The target is SdhE, an FAD assembly factor from Pseudomonadota, and the binder is a nanobody of 113 residues.

Target sequence: MLNAEILREAEQRRLAWRCRRGMLELDIVLQRFVSEHFSGLTLAEMEQLDALLELPDNVFWDLVQGVNPQPGMAQSSIILEKLRASRPSAEQEAA

Starting nanobody: EVQLVESGGGVVQPGGSLRLSCVASRIILGLSTNAWYRQTPGNQRDWLATISIGGVTYYADSVKGRFTVSRDNAKNTVYLQMNSLRPEDTALYYCRDSRYDYWGQGTLVTVSS

Predicted complex (target, then binder):
């Protein structure tokens, strides 16, 4: 019997692996985001993250920085807000 | 065995339109992120468009405003509507599912006068 929690944990592991991109700026944000937020993500948030992780690094990075908006940006705003808060510059600005 | 089958390609004049389809067997496309890519010989596959499980869409700048990705979950099908086609859109087009690491044979789009 496969239950929802086992599936959720498998999804978290799959998504965490994909958060390692090879672009320094993006990887710094993603590593902090994983550390701070992954255990608390809802299924809907993980679904939105799955889509962001299927984007090229430069497109994803532009969305994190709030430039070049995409049609779906409003529907994923909670994830993007968490990612933006994980940026070094956002932390510096808040300090 | 999981299969993704692309169709709807063909020969069209510049400015024309085509709708591509991606039909899946043994997987449910609506439970994954789906995407469209294209490739010309000797080059990497280029990302074009992504549709999330929740229906949120993203586009490459080169196709934004001309291409639209959509999904019909009842038919287990993802579409790419291509308008205002240009000769540089000539390529082999592939769909992809975020959970499965394989590529189908693709569907050929040729845009020429």
């Amino acid at each position: 019997m496969l239950n929802a929690e086992i599936l959720r944990e498998a999804e978290q592991r799959r998504l965490a692996w994909r958060c390692r991109r090879g672009m320094l700026e993006l990887d710094i944000v993603l590593q902090r985001f994983v550390s701070e937020h992954f255990s608390g993500l809802t299924l809907a948030e993980m679904e939105q993250l799955d889509a962001l992780l299927e984007l090229p690094d430069n497109v994803f990075w532009d969305l994190v920085q709030g430039v070049n908006p995409q049609p779906g940006m409003a529907q994923s705003s909670i994830i993007l807000e968490k990612l933006r808060a994980s940026r070094p510059s956002a932390e510096q600005e808040a300090a | 065995e999981v299969q993704l089958v692309e169709s709807g390609g063909g020969v069209v004049q510049p400015g024309g339109s085509l709708r591509l389809s991606c039909v899946a067997s043994r997987i449910i496309l609506g439970l994954s992120t789906n995407a469209w890519y294209r490739q010309t010989p000797g080059n990497q596959r280029d990302w074009l468009a992504t549709i999330s499980i929740g229906g949120v869409t993203y586009y490459a700048d080169s196709v934004k405003g001309r291409f639209t990705v959509s999904r019909d979950n009842a038919k287990n099908t993802v579409y790419l509507q291509m308008n205002s086609l240009r000769p540089e859109d000539t390529a082999l087009y592939y769909c992809r599912d975020s959970r499965y690491d394989y590529w189908g044979q693709g569907t050929l789009v040729t845009v020429s006068s």

Numbering runs sequentially along each chain, without an antibody scheme. The target's site combines charged helical residues (E11, R14, R18, E47, D50, E54), a nonpolar patch (A51, L52, L55, P56, V59, L63) and a loop from N68 to M73.

All structures and binding effects here come from computer prediction, not from laboratory measurement. Each step makes one or more swaps in the reference, meaning the best nanobody so far.

Q: The first swap is T33S in CDR1. Binder T33 hydrogen-bonds to target D50 and the backbone of A51, and rests against both and E54. Would this variant be expected to lose grip?

A: No, its predicted grip stays about the same, and the reference keeps T33. Serine preserves the hydrogen bonds, probably because it retains the hydroxyl. It gives up contact with target E54, and binder R99 loses its contacts with target E11 and R14.

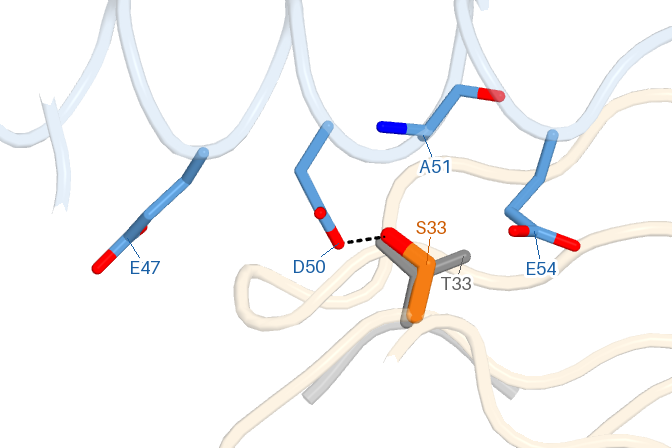
T33S is shown with the old side chain gray, the new one orange, and target E47, D50, A51 and E54 blue. Only one of the repeated predictions is pictured each time, with dashes for its possible hydrogen bonds; only those that persist from model to model count as bonds in the text.

Q: This step pairs Y59F in CDR2 with R99H in CDR3. Binder Y59 makes a backbone hydrogen bond to target Q70, while binder R99 forms a salt bridge with target E11 and lies against the positive R14. Claim: the variant is a better predicted binder. Agree or disagree?

A: Agree, it is predicted to bind better, and both swaps enter the reference. F59 keeps the backbone bond, H99 hydrogen-bonds to target E11 and R14, and binder S98 gains a backbone bond to R14. Mostly neutral histidine may relieve the repulsion between two arginines, though neither swap is tested alone.

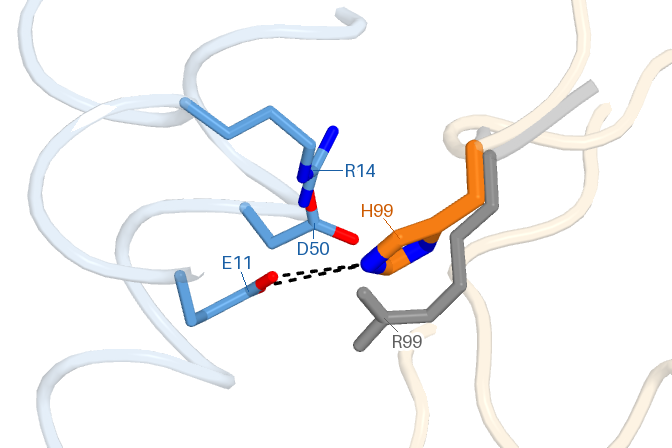
R99H is shown beside target E11, R14 and D50.

Q: Binder S32, in CDR1, only grazes target D50. Is the nanobody predicted to bind better with S32D?

A: No, far worse, and the variant cannot be placed reliably on the target. A new carboxylate beside the acidic D50 plausibly brings charge repulsion.

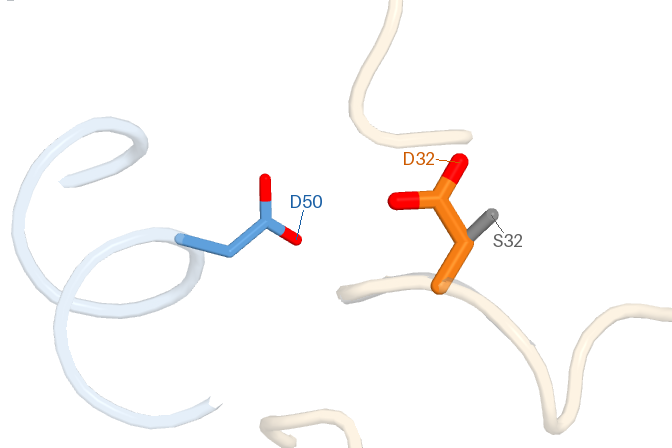
S32D is laid onto the reference pose near target D50.

Q: Binder S98 hydrogen-bonds to target D50, touches E54, and makes backbone hydrogen bonds to R14 and R18. Does S98D make the modelled association less stable?

A: Yes, it is predicted to be far less stable, with no dependable bound arrangement. Despite the nearby arginines, aspartate would probably face the target's D50 and E54, replacing a hydrogen-bond donor with a repelling charge.

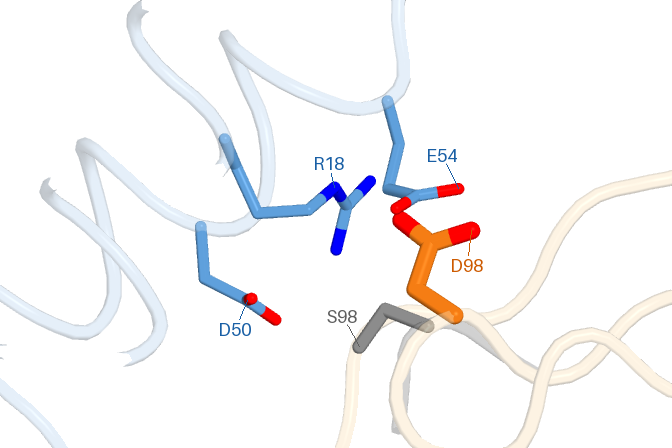
S98D is overlaid on the reference pose with target R18, D50 and E54.

Q: Binder Y58, in CDR2, nestles against target L52, L55, L63 and Q70. Can you tell whether Y58W damages the predicted interface?

A: Yes, binding is expected to suffer badly, and no trustworthy complex emerges. Tryptophan's double ring may be too large for the space among these leucines.

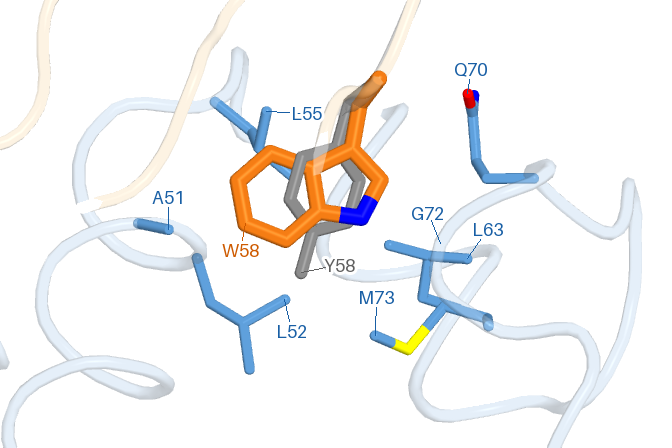
Y58W is placed on the reference pose among target L52, L55, L63 and Q70.

Q: T33V and H99F come together. Binder T33 hydrogen-bonds to target D50 and A51, and binder H99 to target E11 and R14. If made, would this variant be expected to lose grip?

A: Yes, its predicted grip loosens greatly, leaving its position uncertain. Both swaps remove side-chain hydrogen bonding beside charged target residues, a likely cost, but their shares cannot be separated here.

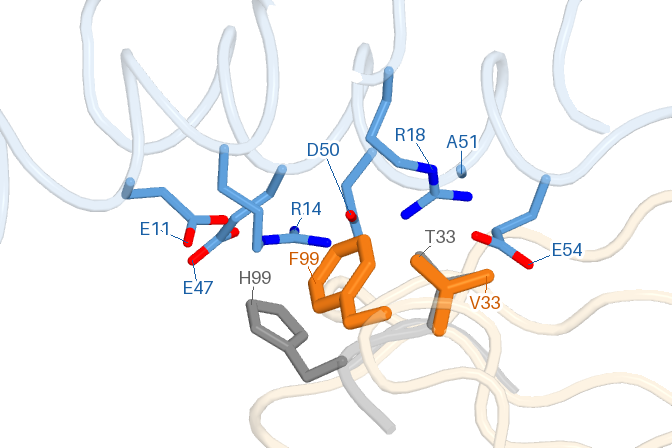
T33V and H99F are laid onto the reference pose near target E11, R14, D50 and A51.

Q: T33I alone replaces the binder threonine that bonds to target D50 and A51. Claim: this variant is computed to bind better than the reference. Agree or disagree?

A: Disagree; predicted binding is far worse, without a reliable docking position. Serine is tolerated here, so the missing hydroxyl, isoleucine's extra bulk, or both are probably responsible.

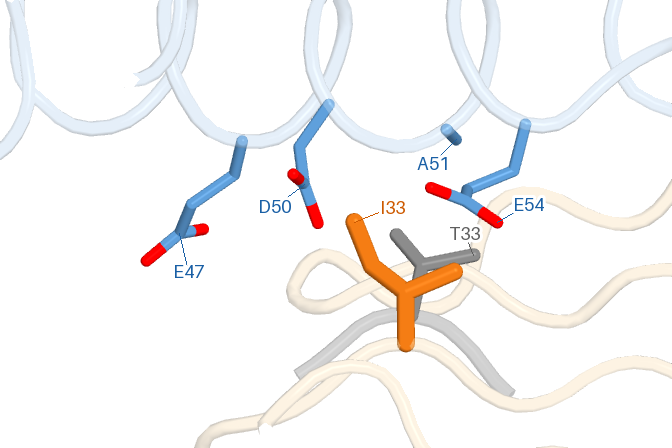
T33I is overlaid on the reference pose with target E47, D50, A51 and E54.

Q: Binder S52, in CDR2, makes only glancing contact with target A51. Does S52R give better predicted binding?

A: No, much worse, and the model settles on no convincing complex. Although the target has acidic residues nearby, there may be too little room for a long arginine this close to its helix.

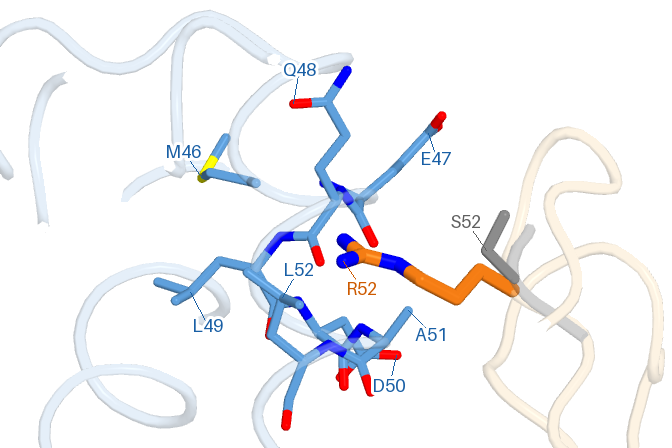
S52R is placed on the reference pose beside target residues M46 through L52.

Q: Y58F removes the hydroxyl from the binder ring that lies against target L52, L55, L63 and Q70. Does it make the modelled association less stable?

A: No, association is predicted to become more stable, and F58 joins the reference. The ring keeps the same partners, while binder H99 now also rests against target E11. A largely nonpolar patch probably suits a ring with no hydroxyl to bury.

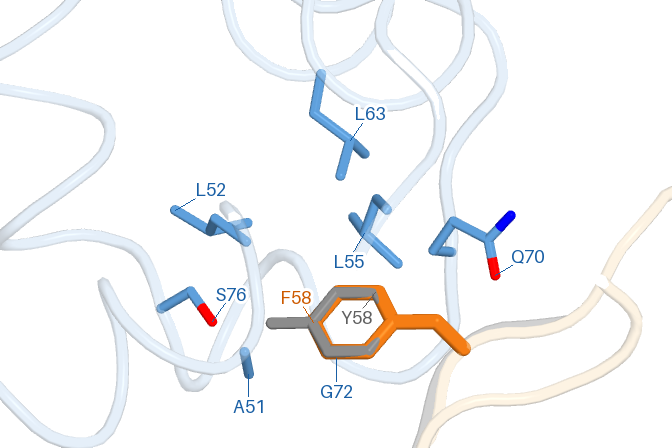
Y58F is shown among target L52, L55, L63 and Q70.

Q: Binder D101, in CDR3, has no consistent contact with the target. Would you expect D101G to damage the interface?

A: Yes, predicted binding suffers. Glycine makes no lasting contact either, but binder S98 and H99 lose their hydrogen bonds to target R14, and binder T33 loses its packing against target D50. The effect looks indirect: glycine may loosen the loop that presents S98 and H99.

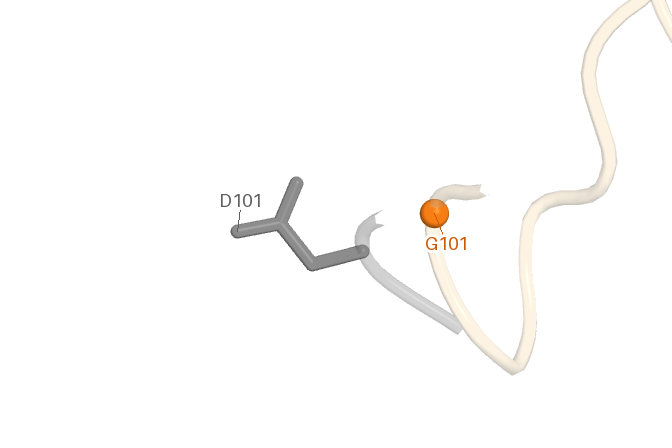
D101G is shown with no target residue near enough to draw.

Q: Binder H99 touches and hydrogen-bonds to target E11 and R14. Would an H99Y variant lose grip in the prediction?

A: Yes, its computed grip loosens sharply, and its placement is unreliable. Tyrosine can form hydrogen bonds, but its longer reach probably cannot reproduce histidine's fit between these opposite charges.

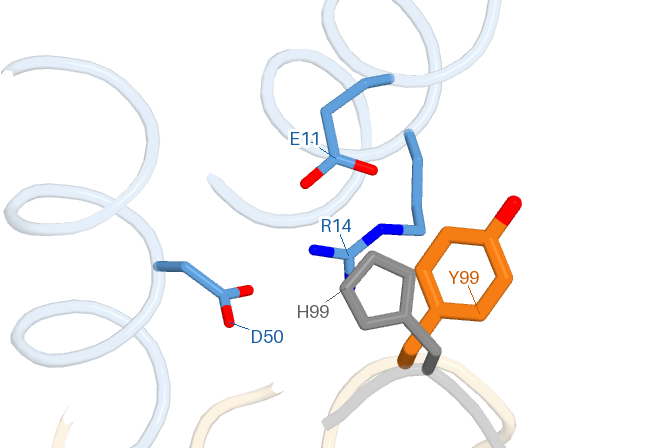
H99Y is laid onto the reference pose near target E11, R14 and D50.

Q: H99W replaces the same link to target E11 and R14. Claim: tryptophan makes a better predicted binder. Agree or disagree?

A: Disagree; it is predicted to bind far worse, with no credible bound structure. Tryptophan is bulkier and lacks histidine's acceptor nitrogen. Together with tyrosine, it suggests that an aromatic ring alone is not enough here.

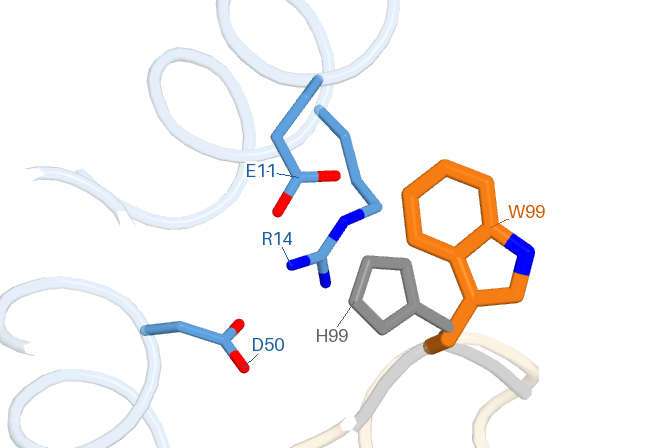
H99W is overlaid on the reference pose with target E11, R14 and D50.

Q: Binder F58 sits against target L52, L55, L63 and Q70. Is the nanobody expected to bind better with F58L?

A: No, predicted binding is far worse, and the bound geometry is uncertain. Leucine is also nonpolar, so shape seems to matter: a single flat ring may fill this space in a way that neither leucine nor tryptophan can.

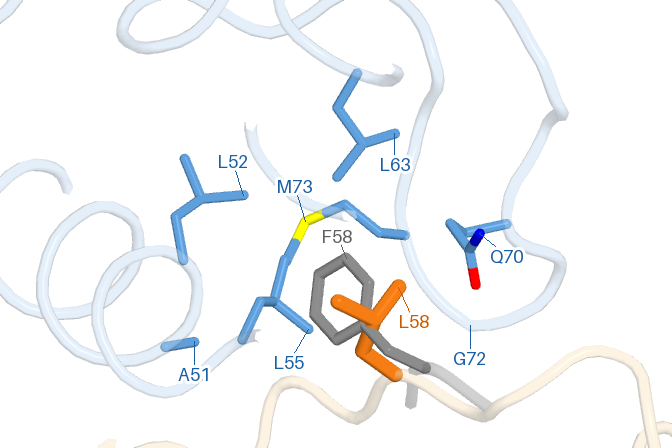
F58L is shown among target L52, L55, L63 and Q70.

Q: Binder R96, in CDR3, forms a salt bridge with target E54 in the current reference. Does R96S make the computed association less stable?

A: Yes, predicted stability falls steeply, and no well-defined complex remains. Short, neutral serine cannot make that bridge, which likely helps the nanobody sit on the target's acidic helix.

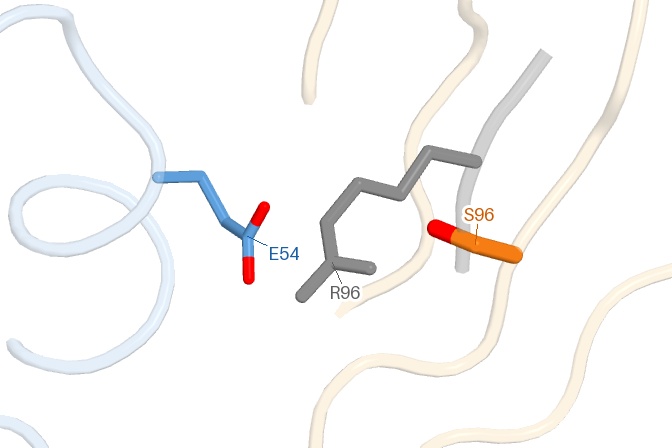
R96S is shown beside target E54.

Q: This step combines T33S and S98G. Binder T33 contacts target D50, A51 and E54, while binder S98 bonds to target R14 and D50 and touches E54. Can you tell whether the pair damages the modelled interface?

A: Yes, binding is predicted to suffer greatly. S33 keeps its hydrogen bonds, but G98 only brushes target R14, R18 and E54, and binder H99 loses its packing against target E11. Since T33S alone changes little in the starting design, suspicion falls on S98G, although it is never tested separately.

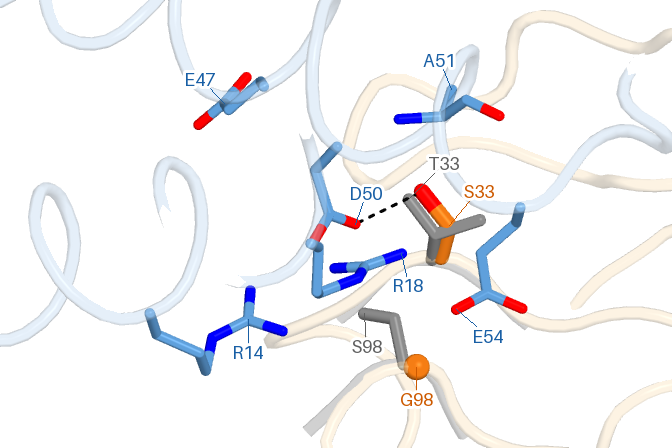
T33S and S98G are shown with target R14, R18, D50, A51 and E54.

Q: F58Y comes with S98M. Binder F58 lies on the target's leucine patch, and binder S98 contacts target R14, D50 and E54. Would this variant be expected to lose grip?

A: Yes, its predicted grip is far looser, and it finds no dependable position. Earlier references dock with Y58, so methionine's bulk and missing hydroxyl may be the larger problem, but this step does not isolate that swap.

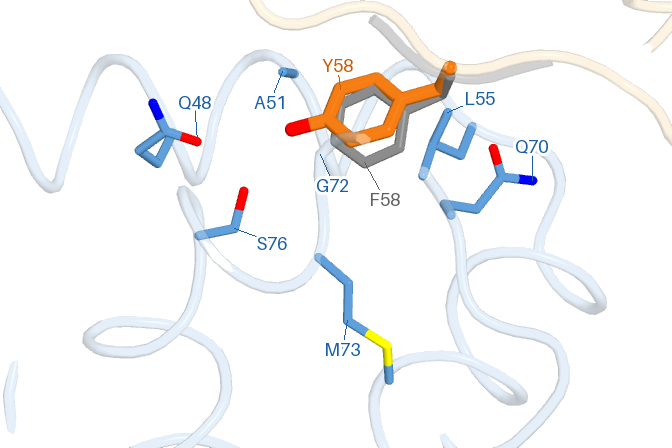
F58Y is placed on the reference pose near target A51, L55, Q70 and M73.

Q: I53V shortens a CDR2 side chain that leans on target E47. Claim: the variant is a better predicted binder than the reference. Agree or disagree?

A: Agree, it is computed to bind better, and V53 is carried forward. Valine still touches target E47, so the contacts do not explain the gain. A smaller side chain may simply fit more easily.

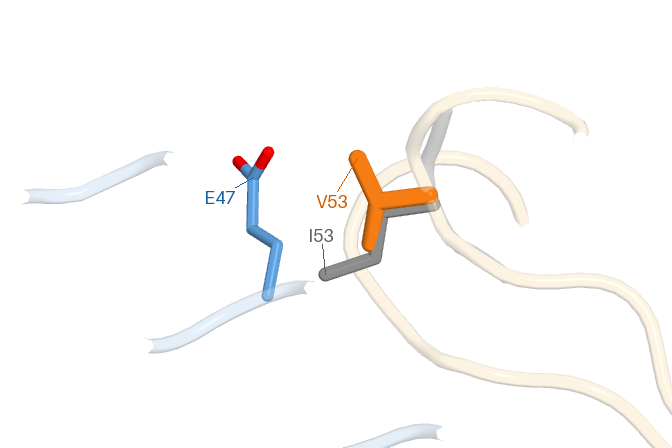
I53V is shown beside target E47.

Q: Binder V53 rests against target E47. Does the nanobody bind better in the prediction with V53F?

A: No, it is predicted to bind far worse, although phenylalanine still contacts E47. A large nonpolar ring may sit poorly against this charged surface, consistent with valine outdoing isoleucine.

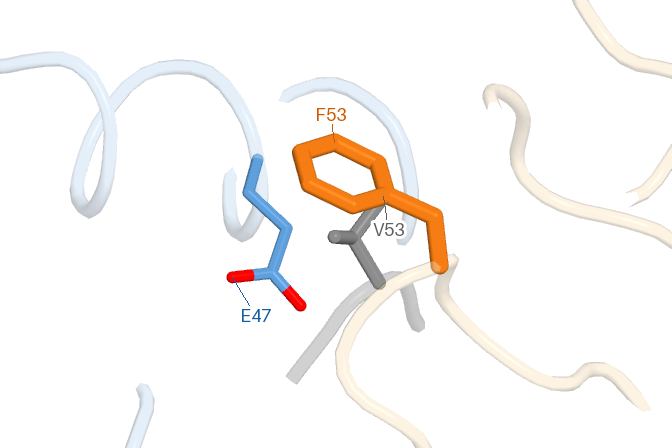
V53F is shown next to target E47.

The best design overall is the reference from step 17, carrying I53V, Y58F, Y59F and R99H. It is predicted to bind far better than the start, and its interface is modelled with confidence.

Final nanobody: EVQLVESGGGVVQPGGSLRLSCVASRIILGLSTNAWYRQTPGNQRDWLATISVGGVTFFADSVKGRFTVSRDNAKNTVYLQMNSLRPEDTALYYCRDSHYDYWGQGTLVTVSS

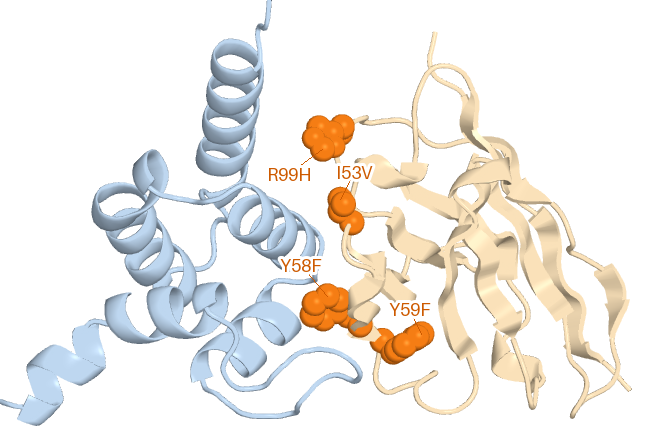
The final complex shows the target in pale blue and the binder in pale orange, with side chains that differ from the start as orange spheres.

For the target's nonpolar patch, the predictions favor a plain phenyl ring at binder position 58, which in the final design also reaches target A51 and M73. Binder W47 and T50 lie against target L55, and binder V56 against target G72 and M73, though none of these three is varied. Binder F59 holds target Q70 through a backbone bond and touches P71. At binder position 53, compact valine is preferred.

On the charged surface, the predictions favor small hydroxyl side chains at binder positions 33 and 98 to bond with target D50, arginine at 96 to pair with target E54, and histidine at 99 to bridge target E11 and R14. They also favor keeping binder D101, perhaps for loop support. In the binder, they argue against acids at 32 or 98, bulkier residues at 33, 52, 53 or 99, and either leucine or tryptophan at 58.